Antibody Fv design against MecI

The binder covered a mostly helical surface, with its adjoining loops, on the methicillin resistance regulatory protein MecI from Gammaproteobacteria. All structures and binding outcomes here were computed rather than measured.

Target sequence: MMEKYQLTPVEHELMEIIWKLGQGTVRDVIACLHPTRHLAYTSVSTILRILQQKNILKAVKAGKQHIYQPLLSKETYAAHSVKNMVKQVFAGDSVNLVAYLVNKNDLSLDDIQAIQTLLESKKKELGK

Starting Fv: VH: QVQLVESGGGVVQPGRSLRLSCAASGFDSDEVDLHWVRQAPGKGLEWVAVIQVLIDKKSYIESVKGRFTISRDNSKNTLYLQMNSLRVEDTAVYYCALFIATEDYDRFNWGQGTLVTVSS VL: DVVMTQSPLSLAVTLGQPASISCRSTQSLQFSDGNSFLNWFQQRPGQSPRRLIYKGSIRDSGVPDRFSGSESGTDFTLKISRVEAEDVGLYYCMQNLQIPLTFGQGTKVEIK

Predicted structure:
Amino acid sequence: MMEKYQLTPVEHELMEIIWKLGQGTVRDVIACLHPTRHLAYTSVSTILRILQQKNILKAVKAGKQHIYQPLLSKETYAAHSVKNMVKQVFAGDSVNLVAYLVNKNDLSLDDIQAIQTLLESKKKELGK
Amino acid sequence: QVQLVESGGGVVQPGRSLRLSCAASGFDSDEVDLHWVRQAPGKGLEWVAVIQVLIDKKSYIESVKGRFTISRDNSKNTLYLQMNSLRVEDTAVYYCALFIATEDYDRFNWGQGTLVTVSS
Amino acid sequence: DVVMTQSPLSLAVTLGQPASISCRSTQSLQFSDGNSFLNWFQQRPGQSPRRLIYKGSIRDSGVPDRFSGSESGTDFTLKISRVEAEDVGLYYCMQNLQIPLTFGQGTKVEIK
């Protein structure tokens, strides 16, 4: 697995904005920052350029600006993040991760029912 | 090659105004942040204000909001700091500083500084 | 605001010996592996500051290789491997991830 799917906190923050926008310039990303977050233009520009060099974003030149588009989807990032967490924290055993989530106090009855439905669907898929 | 030269410092009484200038040359990128940073006698560096040129956004440290205004002329030749309602605690050497980070280089340059003394 | 805390605030070093200055940030400044929005400046007596290190560890142009920067989490270190007489002055860390830009308190380096 490639380390490019591990994002620093500020990289992840900017990727969340890019994923929400679909694409954007440095100006577009800054405009979408949380109201309490005052990143410098040159810092955001540097981070987006680094992400492009890592092939996490692609850049399309539009005049004097770059428009950044995600090459890494949010779904792919989430999948790799879960896989790495299972490997690093749960001894490579996904059942341990699931057990941890089920034993937390913050799952509602509706959540448990949705998980049961999902598990039954997956069980049928694998029995084929 | 970047050159920053401040001027306009002097001695003034509290409540008066001064306008600082910084002649800036030797760069050709709009992806530049232009700053004022001050240093009170015997004290550390304190950031005062920035103009982020490409997005035309100005920001100030809280203690100077409403009293100081950063600006630049449209030709990118001169950065200004208009300082109104000056206080004794504004006494400092004022530096202009330039930050550029492009694909090809990263630069943070300082001017020589200009002394502002606010005393009765 | 990001608060930068330097230690020590004063450091007396014998010529030819190493010196180490620490800086701590209240927030992560990291933007990539091994790189952070952290700068080190030197201010010699009577002069304006000049940048020594940027991105946490990269020496600026013309800076002698006896200066190096390193980091671990939110802790940053400037090292001078062998102090020379011209290294006397004030040293500041500064973060440039967020506005306002914030400096450490400064460390005065003297020869003893």

Binder residues carry a VH or VL prefix, and unprefixed residues belong to MecI. Numbering is sequential along each chain, not by an antibody scheme.

In the starting model, VH lay against R27, Y41, T42 and R49. VL covered T8, the loop from R37 to A40, and the helical residues S43, T46, I47 and I50. Each variant was built on and compared with the template, meaning the best design so far.

VL S32A + VL L97D, in CDR-L1 and CDR-L3, greatly weakened predicted binding. VL S32 had only grazed the target, whereas VL L97 had rested on L39 and shared a backbone hydrogen bond with A40. The variant could not be placed reliably, so its contacts were unknown. Putting a charge against the hydrophobic L39 was a plausible cause, although neither replacement was tested alone.

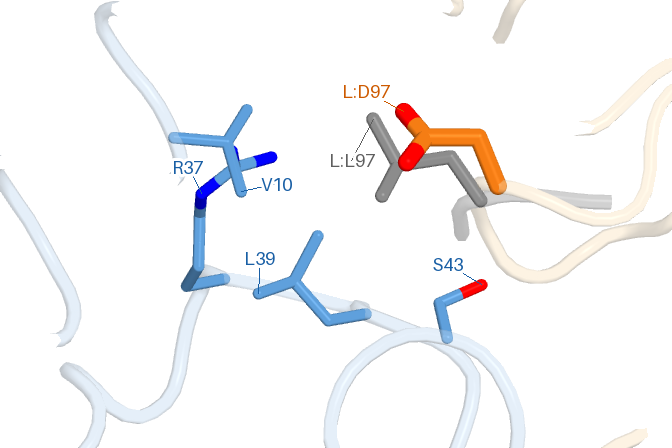
VL L97D near V10, R37, L39 and S43, with the old side chain gray, the new one orange and target residues blue. In every panel, a dashed line is a polar contact in that particular model; some don't hold up in repeat predictions, and the text doesn't count them.

Upon VH F99D in CDR-H3, the complex was predicted to form more readily. The phenylalanine had simply leaned on T42, while the aspartate kept that contact and added a hydrogen bond, suggesting that the threonine hydroxyl preferred a polar partner. Elsewhere, VH E31 gained a hydrogen bond to S45, VH D33 bonded to the Y41 backbone, and VH I55 reached I30. This variant became the template.

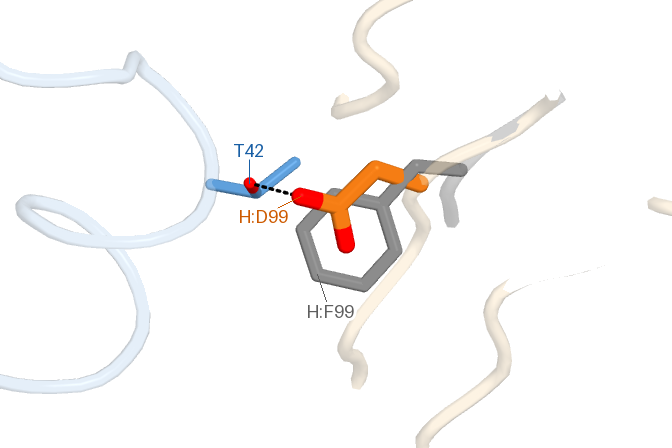
VH F99D beside target residue T42.

Following VL Q98E in CDR-L3, the binder was expected to hold MecI about as tightly as the template did. A hydrogen bond to R37 became a salt bridge, perhaps worth little more once the cost of taking the charges out of water was paid. The replacement was not kept.

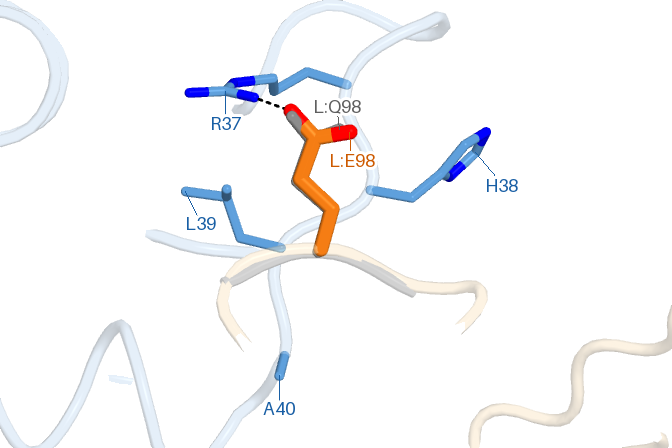
VL Q98E with target residues R37, H38, L39 and A40.

Where VH I55V was made in CDR-H2, modelled affinity was roughly preserved. The shorter valine still touched R27 and Y41 but fell short of I30, while VH D33 settled against Y41 and VH A101 against T42. The I30 contact appeared either minor or easily offset. The template kept its isoleucine.

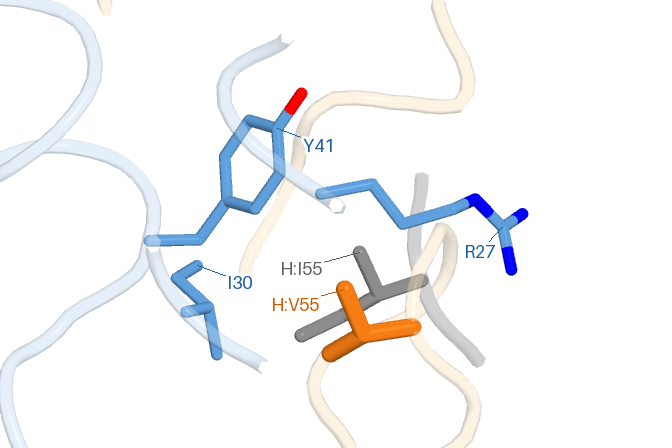
VH I55V with target residues R27, I30 and Y41.

After VH L54Y, also in CDR-H2, computed affinity was about the same. Tyrosine retained the leucine's backbone hydrogen bond to R27 and its contact with Y41, and also lay against Q65 and hydrogen-bonded to it. Reaching Q65 brought no evident benefit, and the template was unchanged.

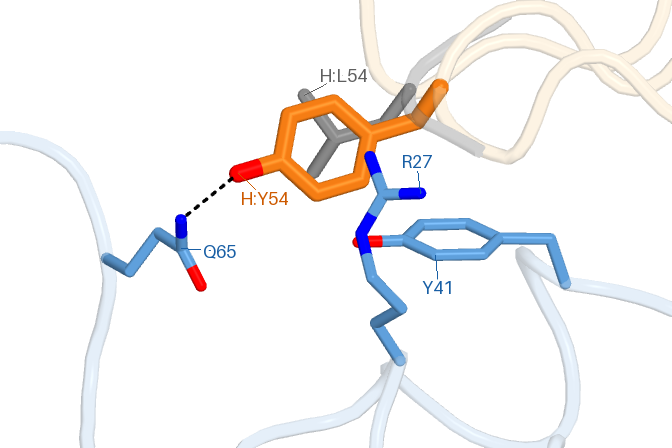
VH L54Y with target residues R27, Y41 and Q65.

VL F37L in CDR-L1 weakened predicted binding. The phenylalanine ring had spanned S43, T46 and I47 along the target helix, but leucine reached only S43. Hydrophobic character alone seemed insufficient here without the breadth of the ring, and the phenylalanine stayed.

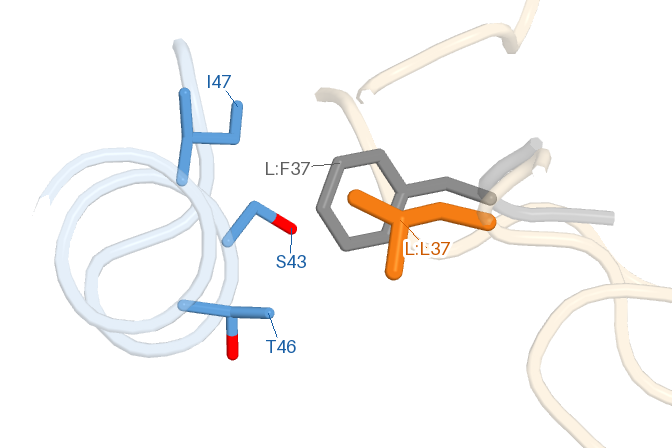
VL F37L with target residues S43, T46 and I47.

Upon VH E31M + VH T102V, in CDR-H1 and CDR-H3, the modelled complex formed less readily. Methionine stayed against Y41 but lost the glutamate's hydrogen bond to S45. The valine made no lasting contact, whereas VH T102 had formed a backbone hydrogen bond to R49. The S45 bond had also vanished in the neutral variants, but there VH E31 had bonded to Y41 instead, which methionine did not. Either replacement could have been responsible, and both were dropped.

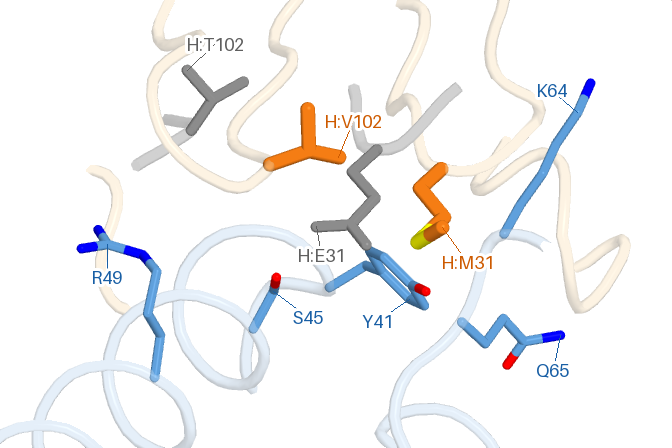
VH E31M + VH T102V with target residues Y41, S45, R49, K64 and Q65.

Following VL S32D + VL I99A, in CDR-L1 and CDR-L3, the binder was predicted to bind less tightly. The aspartate touched I50 and formed a salt bridge with K54, but also sat near the negatively charged E11. Alanine kept the backbone hydrogen bond with H38 while giving up the isoleucine's contact with A40. The bonds from VH E31 to S45 and from VH D33 to the Y41 backbone also disappeared. Repulsion and lost contacts may have outweighed the salt bridge, and the pair was set aside.

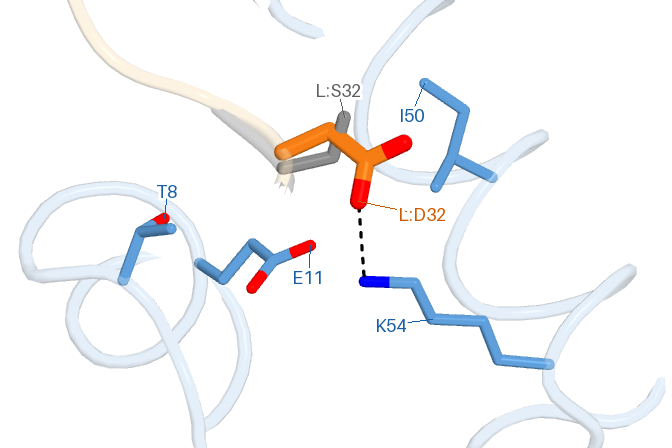
VL S32D with target residues T8, E11, I50 and K54.

Where VL F37T + VL L97Y were made, computed affinity slipped. Threonine merely brushed S43, leaving T46 and I47 without the ring's cover. Tyrosine preserved the leucine's contacts with L39 and A40 and added a backbone hydrogen bond to S43. Among other shifts, VH D99 lost its hydrogen bond to T42. The result fitted the earlier cost of shrinking VL F37, though the tyrosine's share was unresolved. Neither replacement was kept.

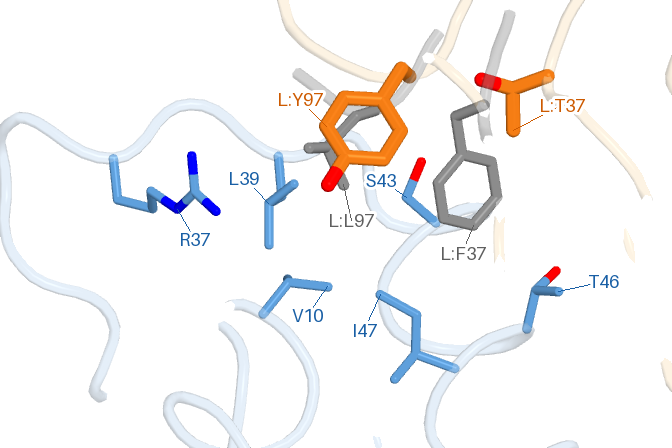
VL F37T + VL L97Y with target residues including L39, S43, T46 and I47.

After VH E31L + VL N96K, predicted affinity was lower. Leucine touched Y41 without hydrogen bonding, and VH D33 lost its bond to the Y41 backbone. In CDR-L3, the lysine kept the asparagine's backbone hydrogen bond to S43. Losing the polar VH E31 was again a possible explanation, but a cost from the added positive charge could not be excluded. The template stood.

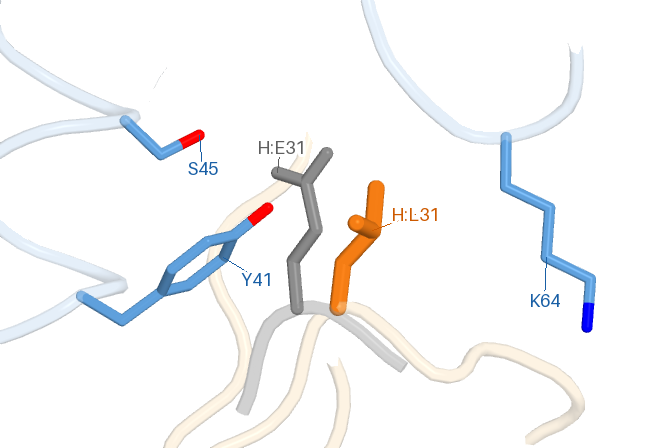
VH E31L with target residues Y41, S45 and K64.

VH E31Y + VL D33S sharply weakened modelled binding. Tyrosine lay on Y41 without bonding to S45, VH I55 came away from R27 and Y41, and VH D33 lost its bond to the Y41 backbone. In CDR-L1, VL D33 had only skimmed K54, and the serine only skimmed T8. VL K55 now sat close to the similarly charged R49. The bulky ring may have disturbed the fit around Y41, and removing acidic residues may have worsened the charge balance. Both replacements were discarded.

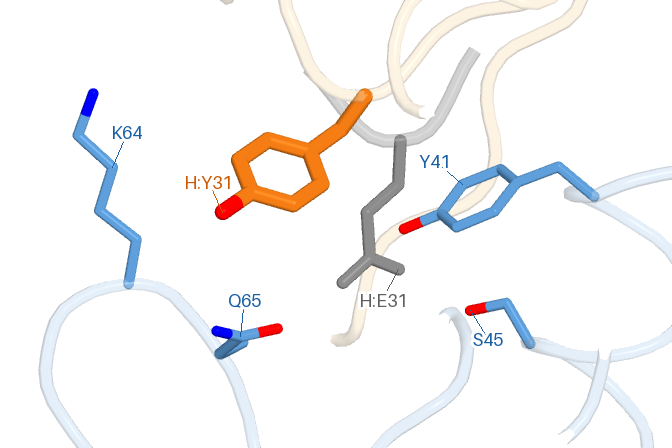
VH E31Y with target residues Y41, S45, K64 and Q65.

Upon VH E103G in CDR-H3, the complex was expected to form less readily. Glutamate had rested against R49, whereas glycine offered it only a backbone hydrogen bond. This apparently did not make up for losing an acidic side chain beside the arginine, and glycine may also have loosened the loop. The glutamate was retained.

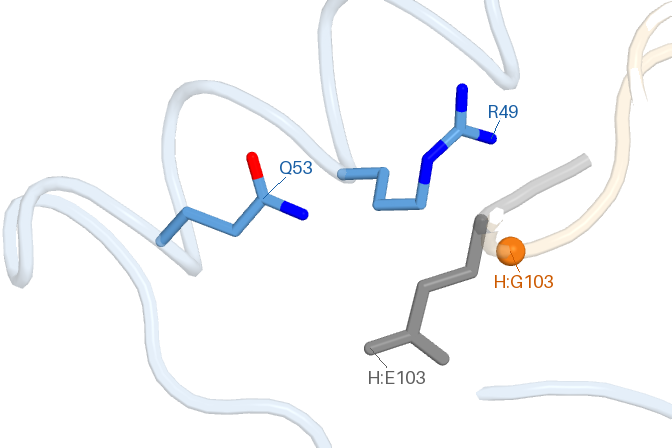
VH E103G with target residues R49 and Q53.

Following VH D33F in CDR-H1, the binder was predicted to bind far less tightly. Aspartate had hydrogen-bonded to T42 and the Y41 backbone, while phenylalanine merely pressed against those residues. VH E31 also lost its contacts with Y41 and S45, and VH L54 its backbone bond to R27. The ring probably left polar groups unpaired and displaced its neighbours. It was not carried forward.

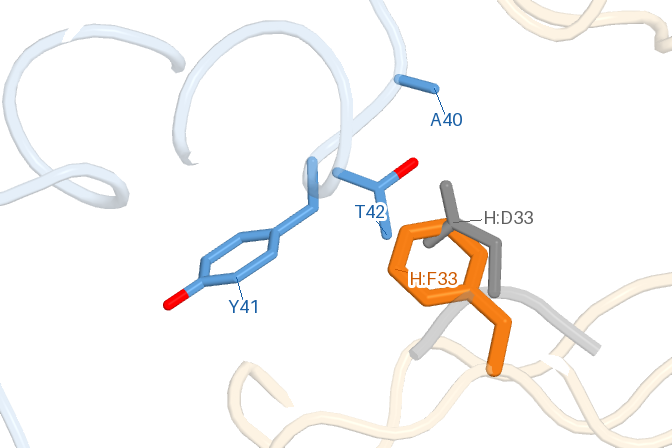
VH D33F with target residues A40, Y41 and T42.

Where VH D33E + VH L54E were made, modelled affinity climbed. The longer VH E33 kept the hydrogen bonds to T42 and the Y41 backbone while fitting closely against A40, Y41 and T42. VH E54 preserved the contacts with R27 and Y41 and added a hydrogen bond to Q65. Meanwhile, VH E31 switched its hydrogen bond from S45 to Y41, VL F31 gained a backbone bond to T8, and VL Q98 lost its bond to R37. A bond to Q65 had not helped in VH L54Y, which hinted at a role for VH E33, but neither replacement was isolated. The pair entered the template.

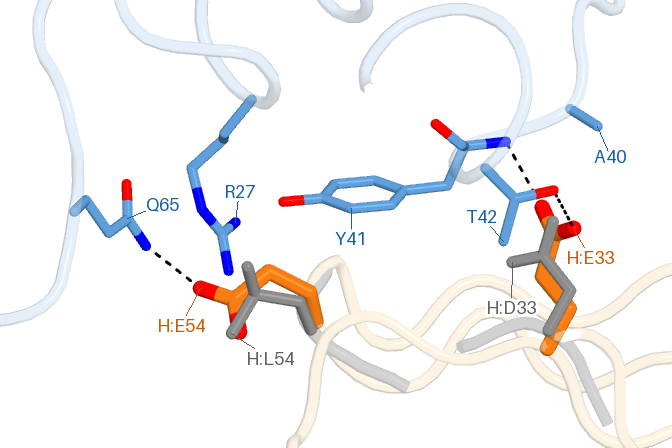
VH D33E + VH L54E with target residues R27, A40, Y41, T42 and Q65.

After VH E103D, predicted affinity was essentially the same. The shorter aspartate still lay against R49 and now formed a salt bridge with it. Taken with the glycine result, this suggested that either acidic side chain served at this position. The replacement was not adopted.

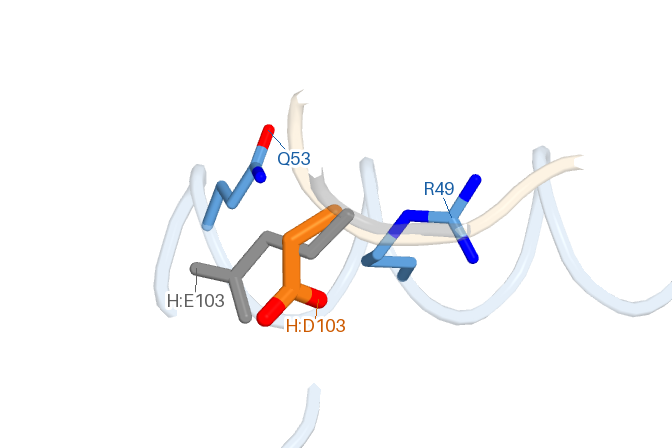
VH E103D with target residues R49 and Q53.

The best design overall carried VH D33E + VH L54E + VH F99D, with VL unchanged. Its interface was modelled with confidence, and its predicted binding was far better than that of the starting Fv.

Final Fv: VH: QVQLVESGGGVVQPGRSLRLSCAASGFDSDEVELHWVRQAPGKGLEWVAVIQVEIDKKSYIESVKGRFTISRDNSKNTLYLQMNSLRVEDTAVYYCALDIATEDYDRFNWGQGTLVTVSS VL: DVVMTQSPLSLAVTLGQPASISCRSTQSLQFSDGNSFLNWFQQRPGQSPRRLIYKGSIRDSGVPDRFSGSESGTDFTLKISRVEAEDVGLYYCMQNLQIPLTFGQGTKVEIK

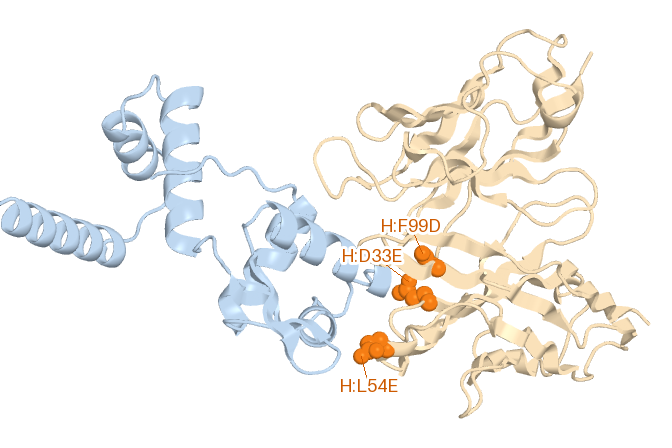
The whole final complex, with MecI pale blue, the binder pale orange and side chains that differ from the start as orange spheres.

Overall, the predictions favored acidic hydrogen-bond acceptors around Y41 and T42: aspartate at VH 99, a carboxylate at VH 33, and probably glutamate at VH 31, which was only replaced in combinations. Glutamate at VH 33 was favored together with glutamate at VH 54, a position that also tolerated tyrosine. VH 55 accepted isoleucine or valine, and VH 103 accepted either acid beside R49. On VL, the models favored the broad phenylalanine ring at VL 37 over S43, T46 and I47 and, less certainly, hydrophobic side chains at VL 97 and VL 99 against L39 and A40. They argued against an aromatic ring at VH 33, a smaller residue at VL 37 and glycine at VH 103, with weaker evidence against acids beside L39 or E11. An extra salt bridge or hydrogen bond at R37, R49 or Q65 did not by itself improve predicted binding.